# Editing a minibinder against an Lrp/AsnC family regulator

The target is an Lrp/AsnC family transcriptional regulator from Actinomycetota, or possibly one domain of it: MERTYILVQTSLGKAASAAALVSGIQGVVRSDDVTGPYDVIVTAEAESVHLLGQIVARIQAVEGVTRTHACPVPKGHRHGNGGHVGLDPSAECEG

The starting design is a helical minibinder of 63 residues: SIEELLEEVYRLIEEVPEHLKELFEEMVEAAKEYKDDEEQYREFLEIIREILEGIVERQRAAS

Structure prediction before any mutation:
């Protein structure tokens, strides 16, 4: 069983409603509304890292959620490196 | 001074509501899995610290 924490940003005033909706997603153990640079911290468990990624995608689809940051899966990159990994570092270093 | 940052995070955890203490302690332990990538380890701890500071500041402003 893999466990992770997802840091979630929401639209103003949506943290409590988003946390409630996220709690209904299969694999979410708890959600807590907080303050600061993120608004909700979600604790999720799944049988694999792949399934955790699906949970993250479902969280992103929740009304009011604007950003997610999943902690600390050693996927390393914020984005897929497979097709476009710095082959032209000077030409494409900006995202 | 990642060690100093970590100590500051633990100090802030002492000031947050009880129901959040375990959550943040677990997040700090998860951050240590980045020990071979000090830049990501530091960044994660800084994110945690900022969240904790926001919680503590809200509590102080309310009193």
């Amino acid at each position: 069983m893999e466990r992770t924490y997802i840091l979630v940003q929401t639209s103003l005033g949506k943290a409590a409603s988003a946390a409630a909706l996220v709690s209904g997603i299969q694999g979410v153990v708890r959600s807590d509304d907080v303050t600061g640079p993120y608004d909700v911290i979600v604790t999720a468990e799944a049988e694999s890292v792949h399934l955790l990624g699906q949970i993250v995608a479902r969280i992103q689809a929740v009304e009011g959620v604007t950003r997610t940051h999943a902690c600390p899966v050693p996927k390393g990159h914020r984005h897929g490196n497979g097709g476009h990994v710095g082959l032209d570092p000077s030409a494409e270093c900006e995202g | 001074s990642i060690e100093e940052l970590l100590e500051e995070v633990y100090r802030l955890i002492e000031e947050v509501p009880e129901h959040l203490k375990e959550l943040f302690e677990e997040m700090v332990e998860a951050a240590k899995e980045y020990k071979d990538d000090e830049e990501q380890y530091r960044e994660f701890l800084e994110i945690i610290r900022e969240i904790l500071e926001g919680i503590v500041e809200r509590q102080r402003a309310a009193s």

The site spans the target's strands and neighbouring loops. At the start, the binder's second helix lays Leu23, Phe24 and Met27 over a patch formed by the target's Tyr5 and Ile41. Its third helix sets Ile47, Ile51 and Ile55 along the target loop from Val34 to Tyr38, while binder Phe44 meets the target's Cys71 and Pro72.

All the structures and binding effects described here are computed, not measured. Each variant is built on and compared with the best design so far, called the template.

## E50D

What happens when a glutamate in helix 3 is shortened to aspartate? The variant ranks about the same, and the template stays. Binder Glu50 rests against the target's Pro37, which the shorter Asp50 only grazes. That bit of packing seems to matter little.

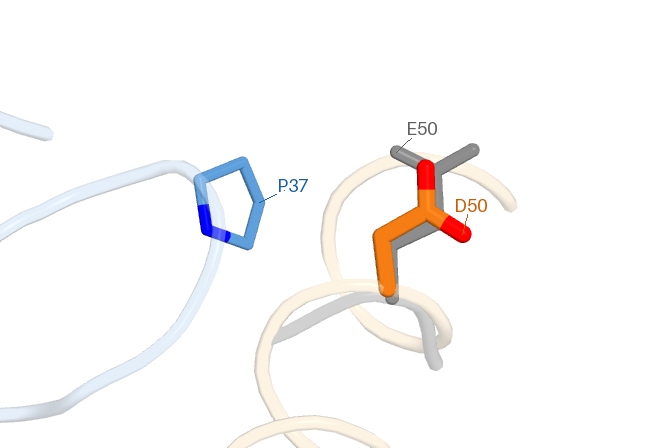
E50D beside target Pro37, with the old side chain in gray, the new one in orange and the target in blue. Each close-up shows one of several predicted models, with close polar atoms joined by dashes; the text counts only contacts that most of the models share.

## Q40A

Does trimming a helix 3 glutamine to alanine matter? The edit is predicted to be harmless, but brings no gain and is not kept. Neither side chain at binder position 40 makes lasting contact with the target.

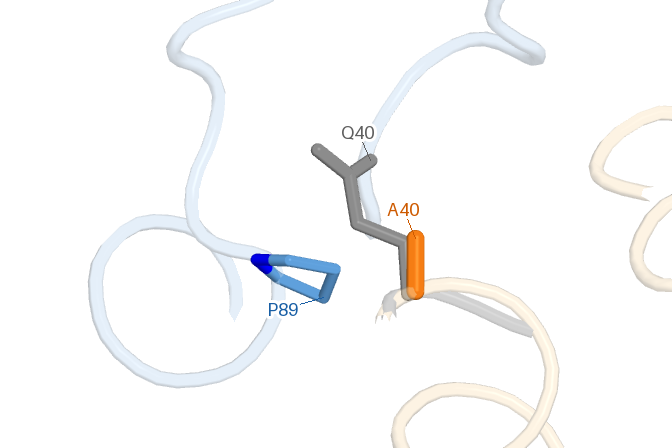
Q40A with target Pro89, the old binder overlaid on the new pose.

## L6I, E33L and E38P

What comes of one edit in each helix? This variant ranks better and becomes the template. Binder Glu33 has no stable partner on the target, whereas Leu33 lies against Pro74 there, and binder Ala30 picks up target Tyr5. Positions 6 and 38 stay off the interface. A nonpolar leucine is a plausible match for a proline ring, though the gain cannot be assigned to any one edit.

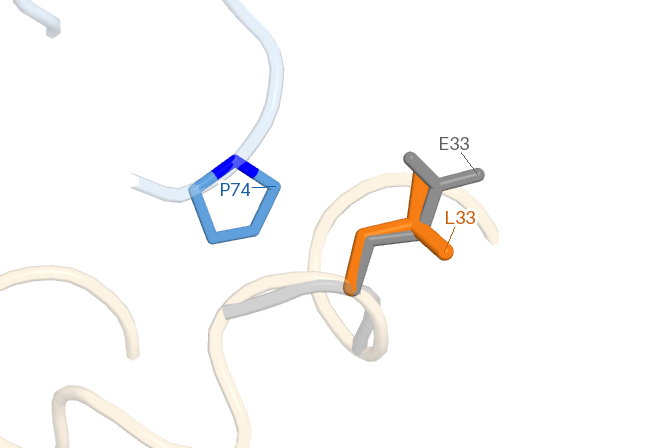
E33L with target Pro74, the old binder overlaid on the new pose.

## L23D, Y34W and F44W

How does the binder fare with a new aspartate in helix 2 and tryptophans in helices 2 and 3? It ranks far worse, and the edits are dropped. In the template, Leu23 covers target Tyr5, Asp32 and Ile41, Tyr34 hydrogen-bonds to the backbone of target Pro72, and Phe44 meets target Cys71.

The variant cannot be placed reliably, so its contacts are unknown. Burying a negative charge beside the target's Asp32 could be costly, as could the larger rings, but these effects cannot be separated.

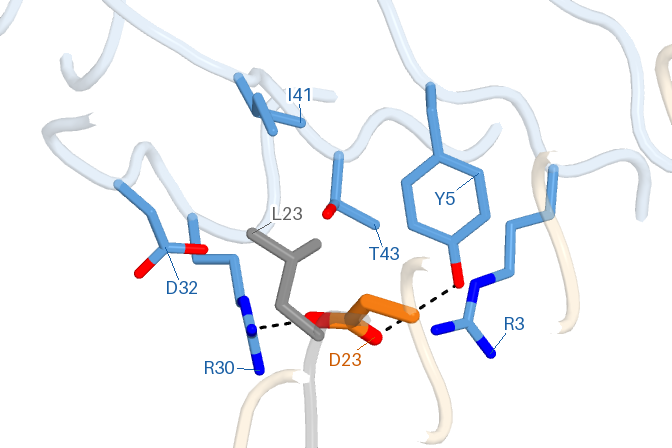
L23D among target Arg3, Tyr5, Arg30, Asp32, Ile41 and Thr43.

## E43R

Does reversing a charge in helix 3 make a difference? The ranking hardly moves, so the template is unchanged. Binder Glu43 only brushes the target's Cys93, and Arg43 finds no steady partner, which suggests a peripheral position.

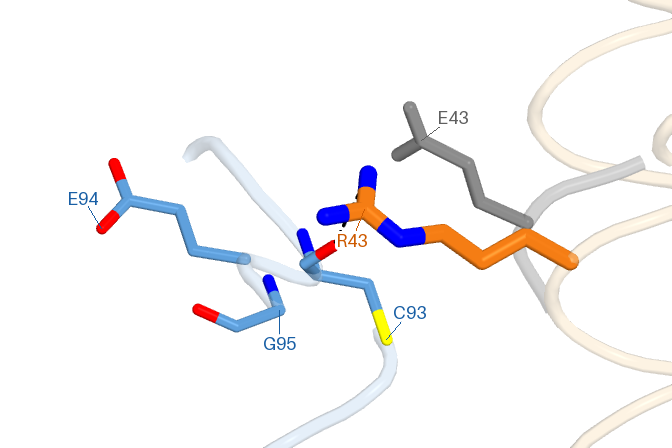
E43R with target Cys93, Glu94 and Gly95.

## E7R and I55T

What about an arginine in helix 1 together with a threonine in helix 3? The pair is predicted to be helpful, and both are carried forward. Binder position 7 stays clear of the target. Ile55 presses on target Val34, while the smaller, more polar Thr55 just skims Val34 and Thr35.

The binder also shifts. Its Glu26 settles against target Tyr5, and its Met27 reaches target Leu7 and Cys71. In exchange, its Ala30 leaves Tyr5, and its Tyr34 loses the bond to Pro72 and the contact with Pro74. The new seating may explain the gain, but neither edit is tested alone.

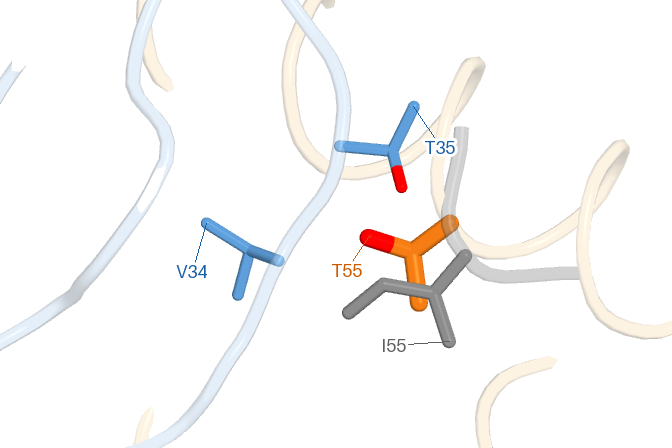
I55T beside target Val34 and Thr35.

## L33D, I51T and R58Y

What follows when two nonpolar residues turn polar and a helix 3 arginine becomes tyrosine? The variant is expected to be a weaker binder and is set aside. Binder Leu33 spans target Pro72, Val73 and Pro74, but Asp33 keeps only Pro74. Ile51 nestles among target Leu7, Val34, Pro37 and Tyr38, whereas Thr51 makes only glancing contacts. Tyr58 leans on target Thr35 without the arginine's hydrogen bonds to that residue and the Asp33 backbone.

The pose shifts too, trading contacts elsewhere. Lost nonpolar packing and lost hydrogen bonds could both contribute.

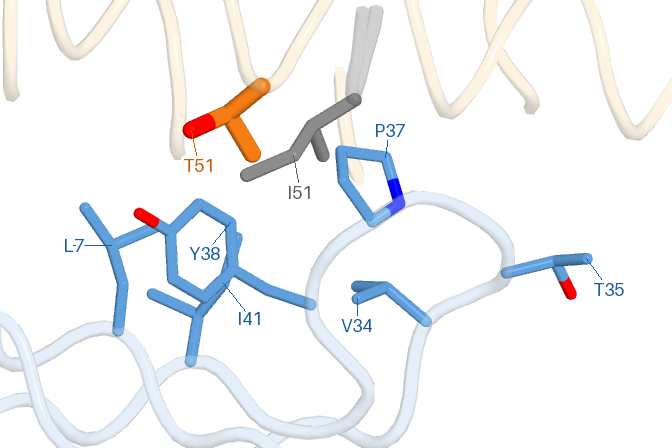
I51T among target Leu7, Val34, Thr35, Pro37, Tyr38 and Ile41.

## M27L and L33M

What if a methionine and a leucine in helix 2 trade places? The result ranks about level with the template and is not adopted. Binder Leu27 keeps target Tyr5 and Leu7 but gives up Ile41 and Cys71, and Met33 retains only target Pro72. The thinner contacts do not explain the unchanged ranking, although both positions do remain nonpolar.

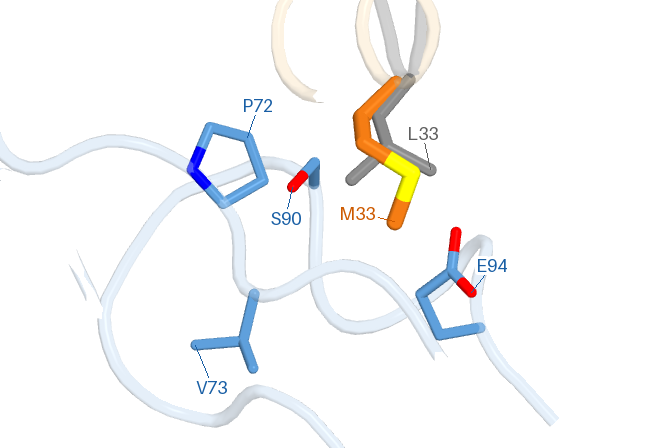
L33M with target Pro72, Val73, Ser90 and Glu94, the old binder overlaid on the new pose.

## E4D

Does a shorter acid in helix 1 change anything? It is predicted to be harmless, with no advantage, and the template stands. Neither Glu4 nor Asp4 of the binder engages the target. Binder Arg58 gains some packing against target Thr35, to no evident effect.

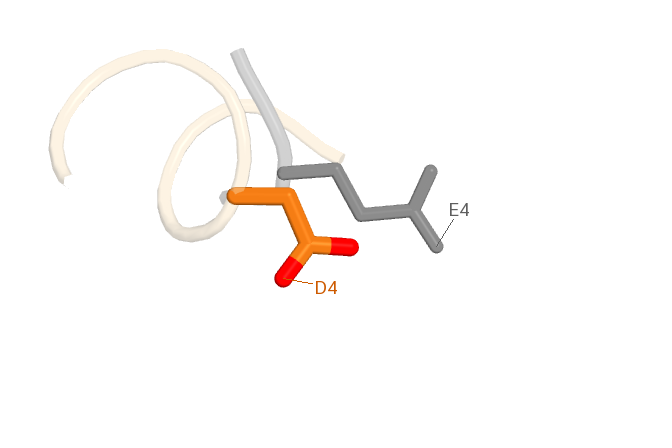
E4D, with no target residue near enough to be drawn.

## L23V

How does a smaller nonpolar residue in helix 2 perform? This variant ranks far better and becomes the template. Binder Leu23 touches target Tyr5, Asp32 and Ile41, while Val23 keeps Tyr5 and Ile41 and lets go of Asp32.

As the only edit, L23V earns the credit. A likely reading is that valine covers the nonpolar patch without crowding a carboxylate that prefers water. Small size may not be enough, since the earlier variant carrying Asp23 among its edits ranks far worse.

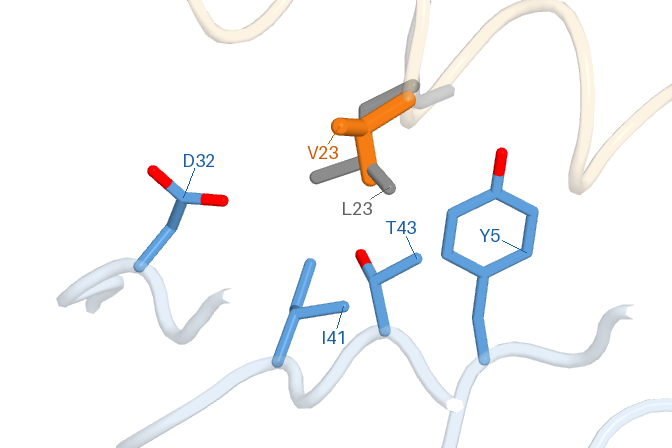
L23V with target Tyr5, Asp32, Ile41 and Thr43.

## A30I and I51L

What is the effect of enlarging an alanine in helix 2 while moving a side-chain branch in helix 3? The combination is predicted to be harmful and is discarded. Binder Ala30 touches target Pro72, and Ile30 adds Tyr5 and Cys71. Leu51 keeps the isoleucine's partners and adds target Gly36. Elsewhere, binder Phe24 gains target Val34, while Met27 loses target Cys71.

Touching more residues need not mean fitting better. Ile30 may crowd its neighbour Met27, or leucine's shape may suit the loop less well.

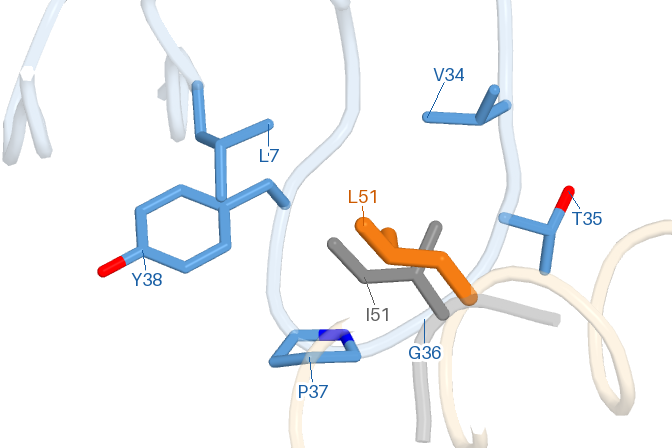
I51L with target Leu7 and the loop from Val34 to Tyr38.

## F44W and E50D

How does helix 3 take a larger ring and a shorter acid? The variant ranks worse, so neither edit is kept. Binder Phe44 sits on target His69 and Cys71, and Trp44 extends to Leu7, Ala70 and Pro72 as well. Position 50 meets target Pro37 either way. Because E50D alone is neutral on the starting design, suspicion falls on the bulk of tryptophan, though the template has since changed.

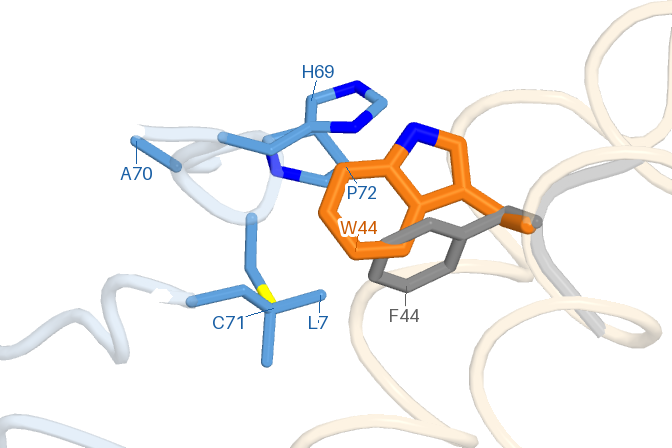
F44W with target Leu7, His69, Ala70, Cys71 and Pro72.

## M27I

What does a branched side chain do in place of methionine in helix 2? The variant is expected to be a stronger binder and takes over as the template. Binder Ile27 holds on to target Tyr5, Ile41 and Cys71 but no longer reaches Leu7. Farther along, binder Leu33 gains a backbone hydrogen bond with target His84, and Tyr34 gains a hydrogen bond to target His69. The shorter, less flexible isoleucine may seat the helix in a way that allows these bonds.

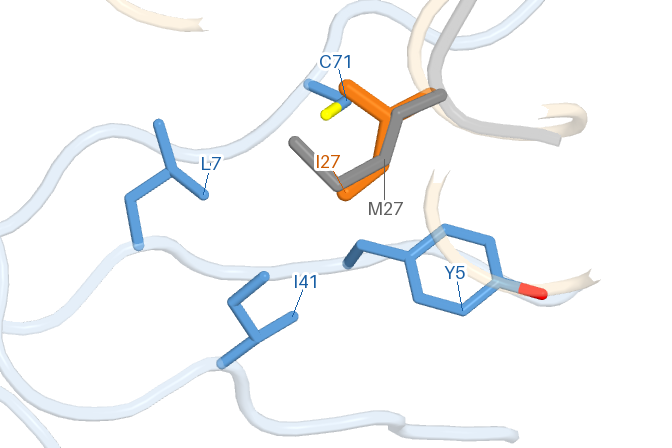
M27I among target Tyr5, Leu7, Ile41 and Cys71.

## I27M and E46R

What if methionine returns alongside a new arginine in helix 3? This ranks worse, and the template keeps Ile27. Binder Met27 regains target Leu7, but the hydrogen bonds from binder His19 to target Arg30 and from Tyr34 to target His69 disappear. Position 46 makes no lasting contact in either form, so undoing M27I is the likelier cause.

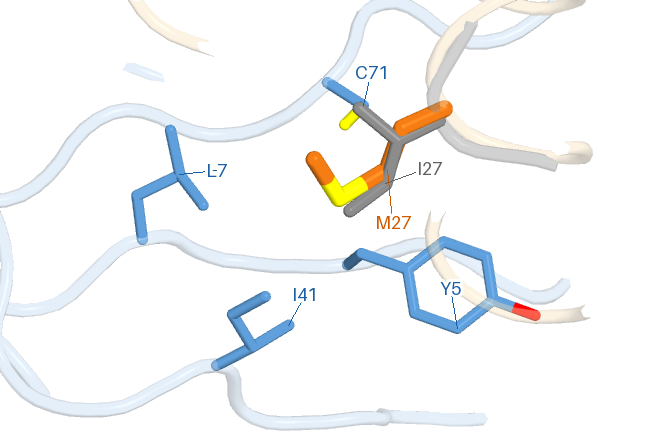
I27M with target Tyr5, Leu7, Ile41 and Cys71.

## E25R and I27M

And if the accompanying arginine sits in helix 2? These edits are also predicted to be harmful and are left behind. Binder position 25 stays off the target, and Met27 again reaches target Leu7. Binder Leu33 loses its hold on target His84, and Tyr34 loses its bond to target His69. The repeated pattern supports a preference for isoleucine over methionine.

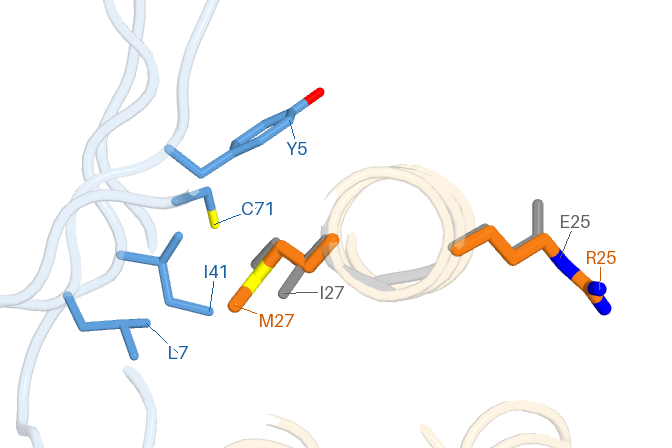
I27M and E25R, with target Tyr5, Leu7, Ile41 and Cys71.

## H19Y, Y34R and I51Y

What do two new tyrosines and an arginine do across helices 2 and 3? The variant ranks far worse and is not kept. In the template, His19 forms a backbone hydrogen bond with target Arg30, Tyr34 engages target His69, Pro72 and His84, and Ile51 fits among target Leu7, Val34, Pro37 and Tyr38.

No dependable arrangement emerges for the edited binder. Tyrosine may be too large for position 51, but the other edits could matter just as much.

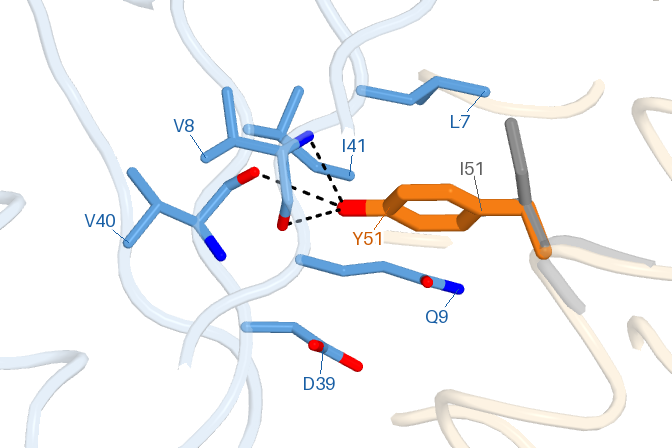
I51Y with target Leu7, Val8, Gln9, Asp39, Val40 and Ile41, the old binder overlaid on the new pose.

## E14P

Does a proline in helix 1 alter the picture? The variant ranks about the same, leaving the template as it is. Neither Glu14 nor Pro14 of the binder has a steady contact with the target. Proline can disrupt a helix, but no penalty shows here.

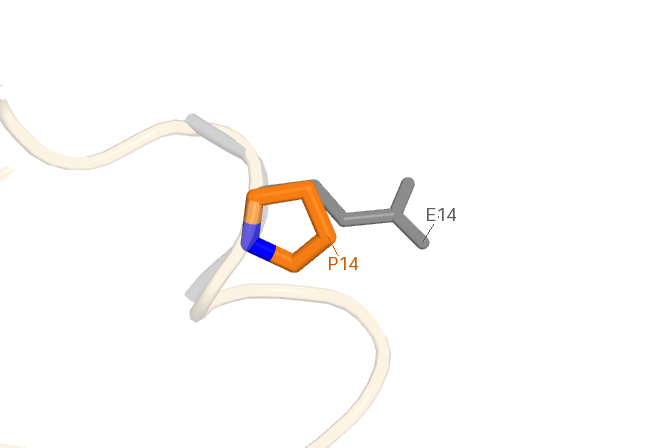
E14P, with no target residue close enough to be shown.

## The resulting design

The best design overall is the template established by M27I: SIEELIREVYRLIEEVPEHLKEVFEEIVEAAKLYKDDPEQYREFLEIIREILEGTVERQRAAS

It carries L6I, E7R, L23V, M27I, E33L, E38P and I55T. It ranks far better than the start, and its interface is predicted with confidence.

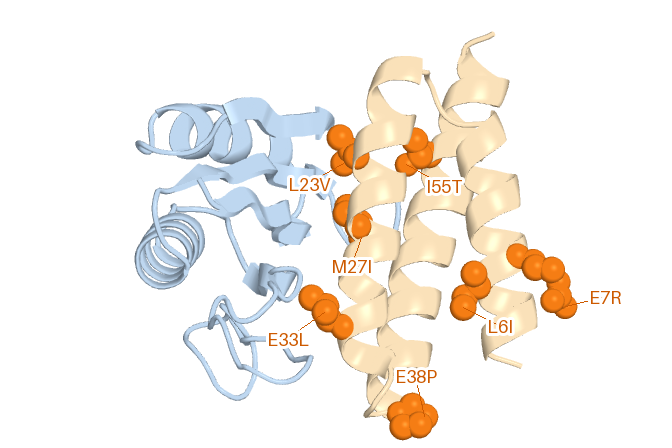
The whole final complex, with the target in pale blue, the binder in pale orange and side chains that differ from the start as orange spheres.

## What this target wants from a binder

The predictions most clearly favor compact, branched, nonpolar side chains over the target's Tyr5 and Ile41. Valine at binder position 23 and isoleucine at 27 are each supported by a single-edit variant. Binder Phe24 and Glu26 complete this patch, though neither is varied.

Along the target's Val34 to Tyr38 loop, the favored design keeps Ile51 for packing, with Thr55 and Arg58 hydrogen-bonding to target Thr35. Across the site, it uses nonpolar Leu33 against target Pro72 to Pro74, Tyr34 to bond with target His69, and Phe44 against target Leu7, His69 and Cys71. These preferences are less certain because they come from combined edits.

The predictions disfavor variants that put aspartate at binder position 23 or 33, enlarge position 30 or 44, or replace Tyr34, Ile51 or Arg58, although none of those edits is isolated. Single edits at the rim or away from the interface make little difference. Overall, the modelled interface rewards a snug nonpolar centre bordered by hydrogen bonds more than extra bulk.